# Nanobody edits against a Prevotella thioesterase domain

A tyrosine on one of the target's strands lies amid the site, among nonpolar side chains, threonines, arginines and lysines. The target is a thioesterase domain-containing protein from Prevotella, possibly a single domain of it, and the binder is a nanobody. Every structure and outcome here comes from computational prediction, and none from a binding experiment.

Target sequence: MDSKHIINPWKEVEGYDCFGCSPDNPLGLHMEFQEEGEDIVCHWHPQAHFQGWVNTMHGGILSTLCDETAGWVVFRKLQTTGVTTRLDVHYKKPVMTTDDTITIRGHVIGQKRNLVTVAVTIQNQCGDTCVTCEATYYTFPPEKAREMGFTHCRVEGE

Starting nanobody: QVQLQESGGGLVQPGGSLRLSCSASGSNFILMYAGWYRQALGKQRELVANIYIGGITSYIDSVKGRFTISRDNAKNMVYLQMNSLKPEDTAVYFCNAEVLSLGDEPELYDYWGQGTQVTVSS

Predicted complex (target, then binder):
Amino acid sequence: MDSKHIINPWKEVEGYDCFGCSPDNPLGLHMEFQEEGEDIVCHWHPQAHFQGWVNTMHGGILSTLCDETAGWVVFRKLQTTGVTTRLDVHYKKPVMTTDDTITIRGHVIGQKRNLVTVAVTIQNQCGDTCVTCEATYYTFPPEKAREMGFTHCRVEGE
Amino acid sequence: QVQLQESGGGLVQPGGSLRLSCSASGSNFILMYAGWYRQALGKQRELVANIYIGGITSYIDSVKGRFTISRDNAKNMVYLQMNSLKPEDTAVYFCNAEVLSLGDEPELYDYWGQGTQVTVSS
């Protein structure tokens, strides 16, 4: 399965400083995304300052990783933007701030009108599923997304 | 279940102003989208203005600069401020909303109000 880097569609947008994906937000998560078939994938490195309990990733940060990944599924697969309406997050195993690389993976599992459901998982470096999430997004019409500065969400070589 | 109720219509002279209100009532819902439509006698219903959750708006050309749509999410209210009214603005004005019903299985539903008459005449 080829993995292709997704070009950030927001980098040239005035005021863009997303906590999840802006490379320029000094407090941000700095997530970057790849496309692997139907999946949108982020390989991410935990850091100590994101802890909740000692050496353990804060559950809220893990939920943010899921939410951002679901948003990028919408950008890439639906070529629009939207707002999160629901996150249903299940924490199955701790993610440690000392873990090496974790993988956040998402794909569309349903769509009814402008309401899109995305399944997201977080796996540790051993392949254990540590978090599962169902995210629900309300999507905007493409012309409204363009007014917000969203253009196309492309992969390298497109 | 959600119900939409318009108010604020009436008779005004050209150049006057009216403020239409749309109250969304019910339990466990979010207004994702709201729009004002109008239908003049013998004409098709047309969009006038709309607003999405997050505040993004649009207007038809004939009302730009004269009409302002807004919303109050805490009260589930949508407003249409109509200034510099003209006889061609005479119509029945309808509130429309796309509503996310919250619960075990969230879904989107469309609702329409009954309409409120706006008449602009000298």
């Amino acid at each position: 399965m080829d993995s292709k880097h997704i070009i950030n569609p927001w980098k040239e947008v005035e005021g863009y400083d997303c906590f999840g994906c802006s490379p320029d937000n000094p407090l941000g998560l700095h997530m970057e995304f790849q496309e692997e078939g139907e999946d949108i994938v982020c390989h991410w490195h935990p850091q100590a300052h994101f802890q909740g309990w000692v050496n353990t990733m804060h559950g809220g940060i893990l939920s943010t990783l899921c939410d951002e990944t679901a948003g990028w599924v919408v950008f890439r697969k639906l070529q629009t933007t939207g707002v999160t309406t629901r996150l249903d997050v299940h924490y199955k195993k701790p993610v440690m701030t000392t873990d090496d690389t974790i993988t956040i993976r998402g794909h569309v599992i349903g769509q009814k009108r402008n309401l899109v459901t995305v399944a997201v998982t977080i796996q540790n470096q051993c392949g254990d599923t540590c978090v599962t999430c169902e995210a629900t997004y309300y999507t905007f019409p493409p012309e409204k997304a363009r007014e917000m500065g969203f253009t196309h969400c492309r992969v390298e070589g497109e | 279940q959600v119900q939409l109720q318009e108010s604020g219509g009436g008779l005004v002279q050209p150049g006057g102003s009216l403020r239409l209100s749309c109250s969304a009532s019910g339990s466990n819902f979010i207004l994702m989208y709201a729009g004002w439509y109008r239908q003049a006698l013998g004409k098709q219903r047309e969009l006038v203005a709309n607003i999405y959750i997050g505040g993004i708006t649009s207007y038809i050309d004939s009302v730009k600069g004269r009409f302002t749509i807004s919303r109050d999410n805490a009260k589930n209210m949508v407003y249409l401020q109509m200034n510099s009214l003209k006889p061609e603005d005479t119509a029945v004005y309808f509130c429309n909303a796309e509503v996310l019903s919250l619960g075990d299985e969230p879904e989107l539903y469309d609702y329409w109000g009954q309409g409120t008459q706006v008449t602009v005449s000298s």

Residues are numbered sequentially along each chain, without an antibody numbering scheme. The tyrosine is target Y138, and all three of the nanobody's binding loops, CDR1 to CDR3, reach it. Every edit is in the nanobody, and each mutant is made from and compared with the best design so far.

## Around Y138 and K144

Problem: True or false: N50F, in CDR2, is predicted to favor binding.

Solution: False; it is predicted to disfavor binding strongly. N50 only grazes target K144, yet with phenylalanine the model cannot place the nanobody reliably. The ring may crowd its neighbors, though so light a contact does not settle the cause.

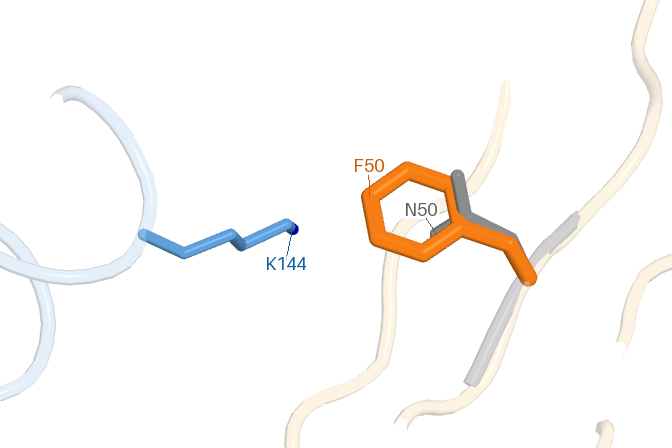
N50F laid onto the earlier pose near target K144, with the old side chain gray, the new one orange and target residues blue, as in all close-ups. Only one of the repeated predictions is pictured each time, with dashes for its possible hydrogen bonds; the text goes by what most predictions agree on, which may be fewer bonds.

Problem: Following L108I/Y109P/D110G, in CDR3, how does predicted binding compare?

Solution: It is far worse. L108 lies against target R113, N114, L115 and Y138, Y109 brushes R113, and D110 forms a salt bridge with that arginine. The mutant has no dependable placement. It removes a charge and probably reshapes the loop, but no single edit can be blamed.

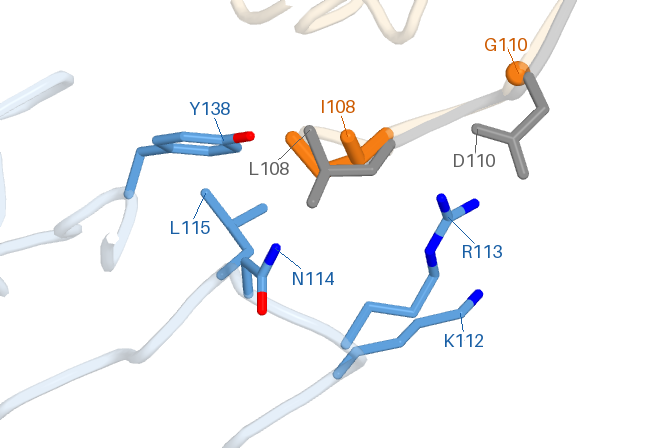
L108I and D110G laid onto the earlier pose, with target K112, R113, N114, L115 and Y138.

Problem: Is Y33D, in CDR1, expected to keep, gain or lose binding?

Solution: It is likely to lose a great deal. Y33 touches target Y138 only lightly, but the aspartate mutant finds no convincing position. A short, negatively charged side chain may suit this spot poorly.

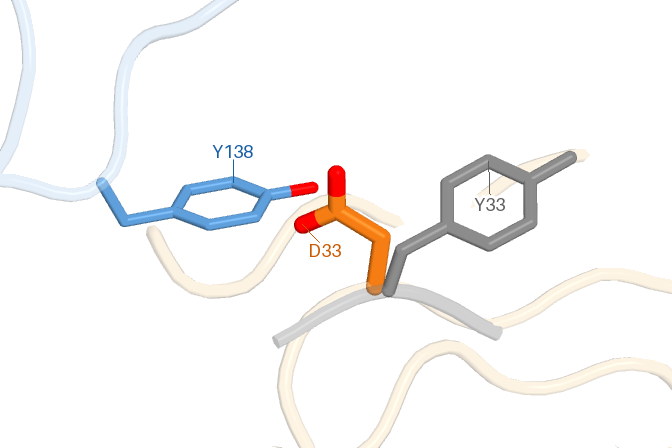
Y33D laid onto the earlier pose, beside target Y138.

## The strands around T85 and R86

Problem: True or false: I30R, in CDR1, is predicted to favor binding.

Solution: True, and the edit is carried forward. I30 has no consistent contact, whereas the longer, polar arginine just reaches target T84 and T85. Nanobody D104 also gains a backbone hydrogen bond to target R86, so part of the benefit may be indirect.

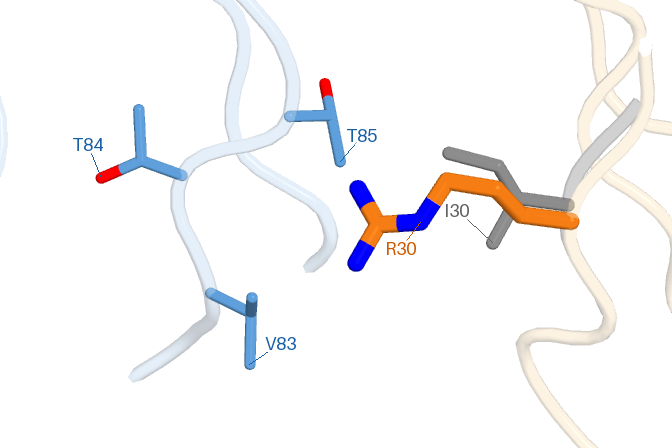
I30R with target V83, T84 and T85.

Problem: Following P106L, in CDR3, how does predicted binding compare?

Solution: It is better, and L106 joins R30 in the best design so far. Proline only skims target R86 and L115, while leucine settles against R86 and T136. Its greater reach probably lets it cover the nonpolar parts of those side chains.

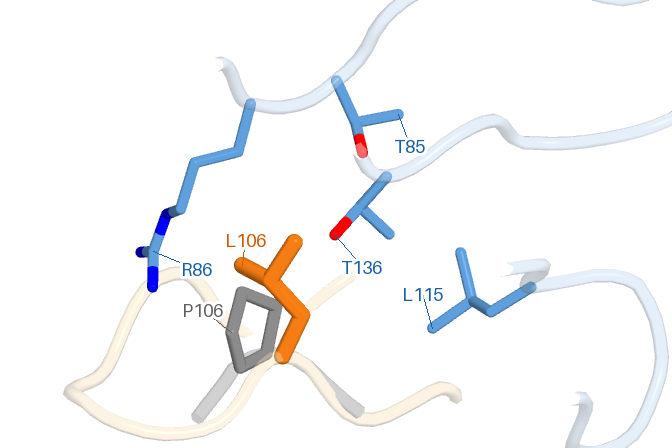
P106L with target T85, R86, L115 and T136.

Problem: Is M32I, in CDR1, expected to keep, gain or lose binding?

Solution: It is likely to lose much of it. Both methionine and isoleucine rest on target Y138, so the contacts do not explain the drop. Flexible, sulfur-bearing methionine may fit the ring better than branched isoleucine.

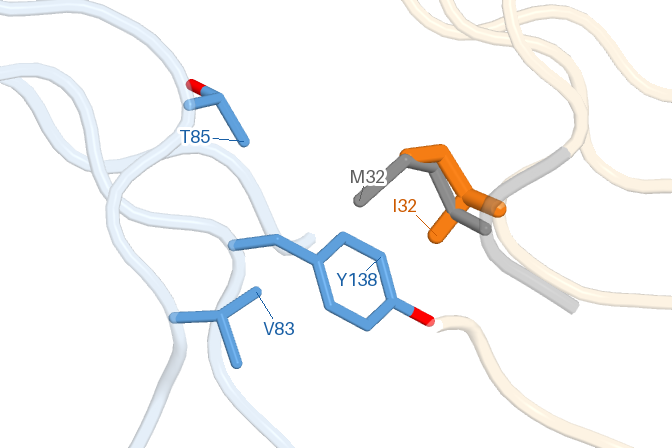
M32I with target V83, T85 and Y138.

## The helix and the charged contacts

Problem: True or false: Y52Q/E98V/G103E, spanning CDR2 and CDR3, is predicted to favor binding.

Solution: False; it is predicted to disfavor binding heavily. Y52 lies against target Y138, F140, P141 and K144. E98 pairs with target R113 and hydrogen-bonds to Y138, and G103 makes a backbone hydrogen bond to target R86. With all three replaced, no reliable complex emerges, and their shares of the loss cannot be separated.

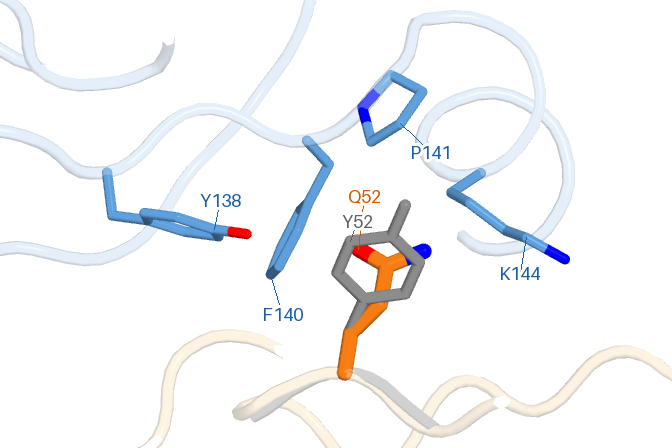
Y52Q laid onto the earlier pose, with target Y138, F140, P141 and K144.

Problem: Following I56F, in CDR2, how does predicted binding compare?

Solution: It is comparable, so I56 stays. Isoleucine contacts target F140, K144 and M148, and phenylalanine retains F140 and M148. Either hydrophobic side chain seems adequate beside the helix.

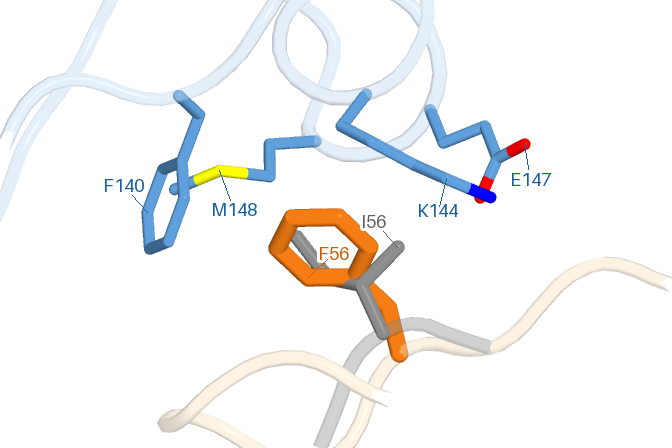
I56F with target F140, K144, E147 and M148.

Problem: Is E107D, in CDR3, expected to keep, gain or lose binding?

Solution: It is likely to keep it, and E107 stays. Both acids form a salt bridge with target K112, whose flexible side chain can presumably follow the shorter partner.

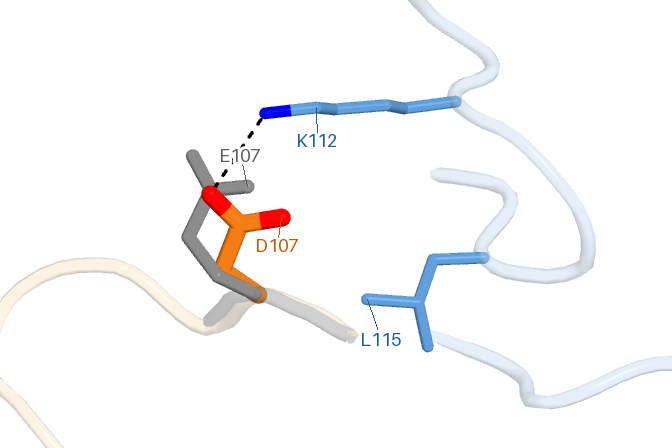
E107D with target K112 and L115.

Problem: True or false: S58T, in CDR2, is predicted to favor binding.

Solution: False; predicted binding is about the same, and S58 stays. Serine and threonine each offer a hydroxyl and each hydrogen-bond to target K144. The added methyl brings no evident benefit.

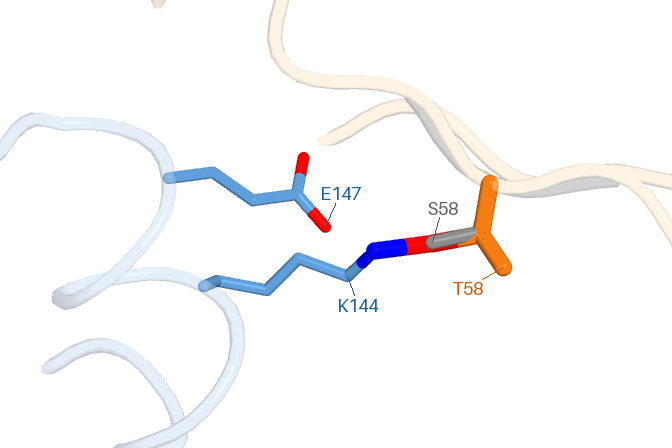
S58T with target K144 and E147.

## CDR3 and the flanks of the site

Problem: Following L106G, in CDR3, how does predicted binding compare?

Solution: It is worse. Leucine's packing against target R86 and T136 gives way to a faint touch on target L115. Like the earlier proline, glycine appears to lack the reach to cover this surface.

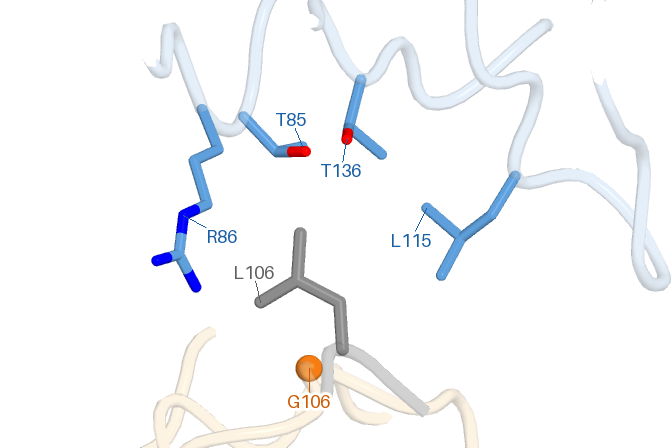
L106G with target T85, R86, L115 and T136.

Problem: Is L108P, in CDR3, expected to keep, gain or lose binding?

Solution: A large loss is likely. Proline retains leucine's backbone hydrogen bond to target R113 and its packing with R113 and L115, but loses target N114 and Y138. Elsewhere, the E98 salt bridge to R113, the S58 bond to target K144 and the Y52 contact with target P141 disappear. Y33 now meets target F140 and K144, and Y52 bonds to target E147, suggesting that the whole nanobody shifts.

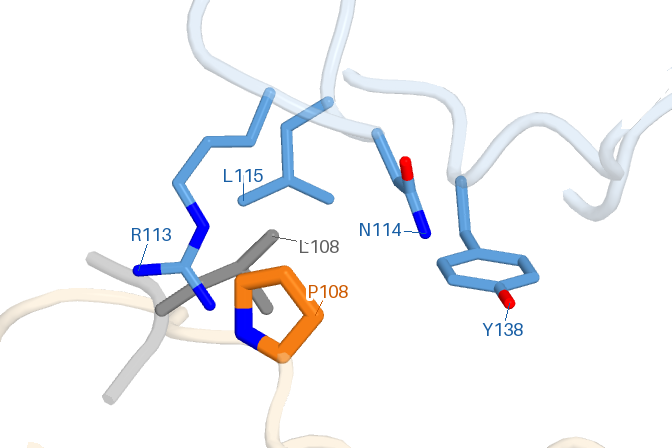
L108P with target R113, N114, L115 and Y138.

Problem: True or false: R30S/I56F/L106P, across all three loops, is predicted to favor binding.

Solution: False; it is predicted to disfavor binding. S30 loses arginine's light touch on target T84 and T85, and P106 only brushes target R86 and L115 where leucine covered R86 and T136. F56 keeps isoleucine's partners. Since I56F alone changes little, the other edits probably account for the decline.

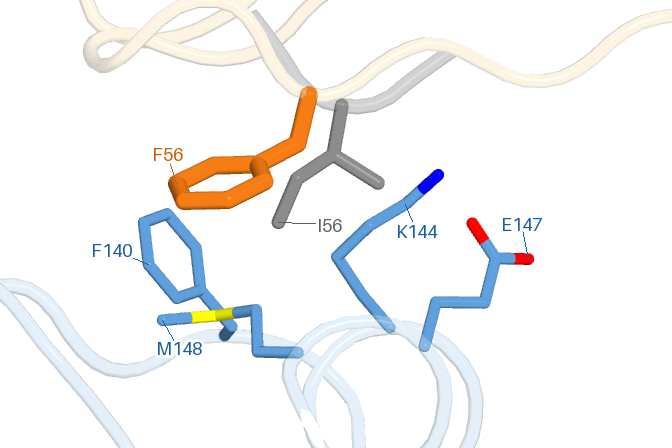
I56F with target F140, K144, E147 and M148.

Problem: Following D104S, in CDR3, how does predicted binding compare?

Solution: It is about equal, so the edit is not adopted. Serine keeps the backbone hydrogen bond to target R86. The aspartate's charge seems dispensable, even beside an arginine.

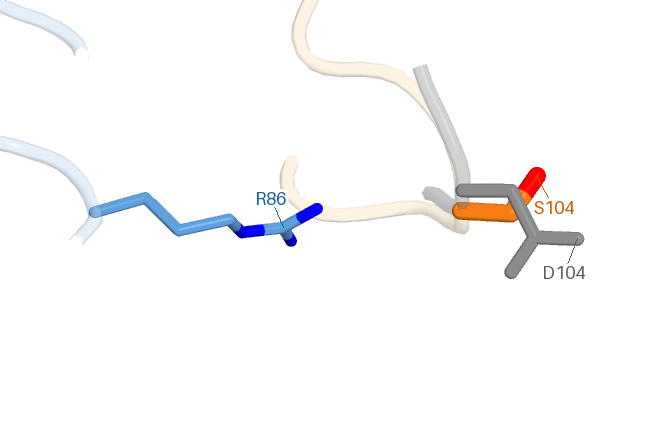
D104S with target R86.

Problem: Is L108G, in CDR3, expected to keep, gain or lose binding?

Solution: It is likely to lose heavily. The backbone bond to target R113 survives, but the packing against target R113, N114, L115 and Y138 is gone. Y52 leaves target F140 and P141, and S58 loses target K144, while M32 picks up target V83 and Y33 meets F140 and K144. As with proline, leucine's absence seems to unseat distant loops.

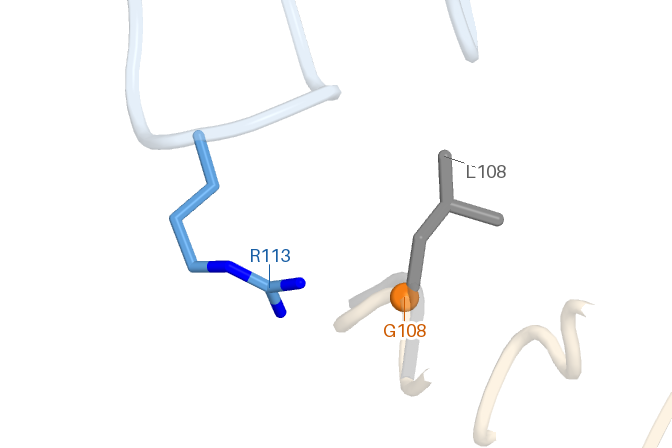
L108G near target R113, with the old binder laid onto the new pose.

## From F140 to R113

Problem: True or false: Y33K/G54L/D104P, across all three loops, is predicted to favor binding.

Solution: True, and all three edits are carried forward. G54 has no regular partner, whereas leucine rests against the nonpolar target residues V83 and F140. K33 grazes target Y138 as tyrosine did, and P104 preserves the backbone bond to target R86. The new hydrophobic contact is a plausible cause, but no mutant isolates it. Lysine's acceptability here suggests that Y33D suffers from something other than simply losing the ring.

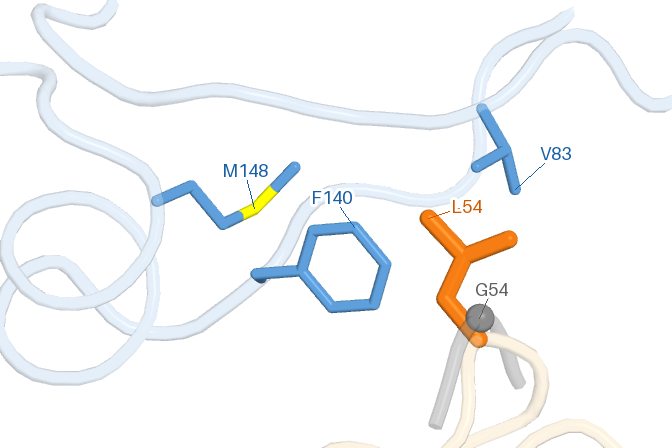
G54L with target V83, F140 and M148.

Problem: Following E98D, in CDR3, how does predicted binding compare?

Solution: It is much worse. E98 forms a salt bridge with target R113 while hydrogen-bonding to and lying against target Y138. With aspartate, the nanobody's placement becomes uncertain. The charge is unchanged, so glutamate's extra length is probably needed to serve both partners.

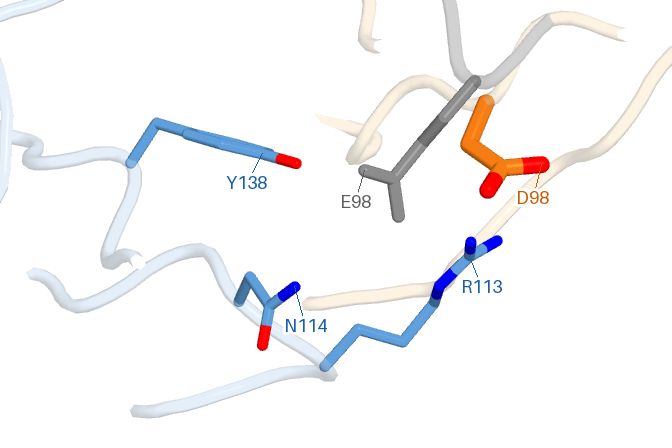
E98D laid onto the earlier pose, with target R113, N114 and Y138.

Problem: Is L108W, in CDR3, expected to keep, gain or lose binding?

Solution: A severe loss is likely. Tryptophan still lies against target R113, but gives up the backbone bond to it and the contacts with target N114, L115 and Y138. E98 also loses its R113 salt bridge and its packing against Y138. The ring system is probably too bulky for a space that proline and glycine fail to fill.

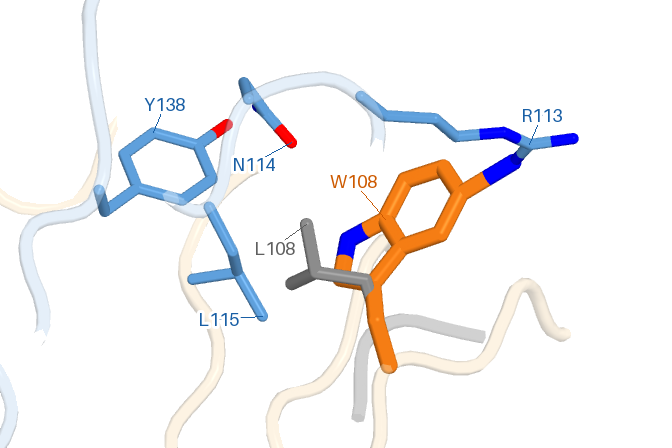
L108W with target R113, N114, L115 and Y138.

## What this target wants

The best design overall carries I30R/Y33K/G54L/D104P/P106L. It is predicted to bind far better than the starting nanobody, and its interface is modelled with confidence.

Final nanobody: QVQLQESGGGLVQPGGSLRLSCSASGSNFRLMKAGWYRQALGKQRELVANIYILGITSYIDSVKGRFTISRDNAKNMVYLQMNSLKPEDTAVYFCNAEVLSLGPELELYDYWGQGTQVTVSS

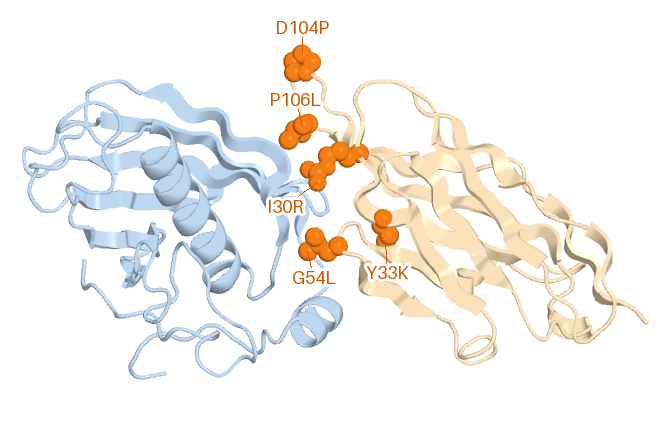
The final complex, with the target pale blue, the nanobody pale orange and the side chains that differ from the start as orange spheres.

Around target Y138 and R113, the predictions favor an exact fit: methionine at nanobody position 32, glutamate at 98 and leucine at 108, with D110 also pairing with R113.

Toward the flanks, they favor hydrophobic cover. Nanobody L106 covers target R86 and T136, and L100 meets target T85 and L115. Around target F140, the favored design has Y52, L54 and a hydrophobic residue at 56, although 52 and 54 change only alongside other edits and 100 is untested.

The polar edges allow more choice. Either acid at nanobody position 107 serves target K112, serine or threonine at 58 serves target K144, and arginine is preferred to isoleucine at 30. Positions 102 to 104 hold target R86 through backbone bonds, with several side chains acceptable at 104.

The predictions argue against shrinking or enlarging L108, shortening E98, putting isoleucine at 32, or placing glycine or proline at 106. They also disfavor phenylalanine at 50 and aspartate at 33, even though those positions have little direct contact with the target.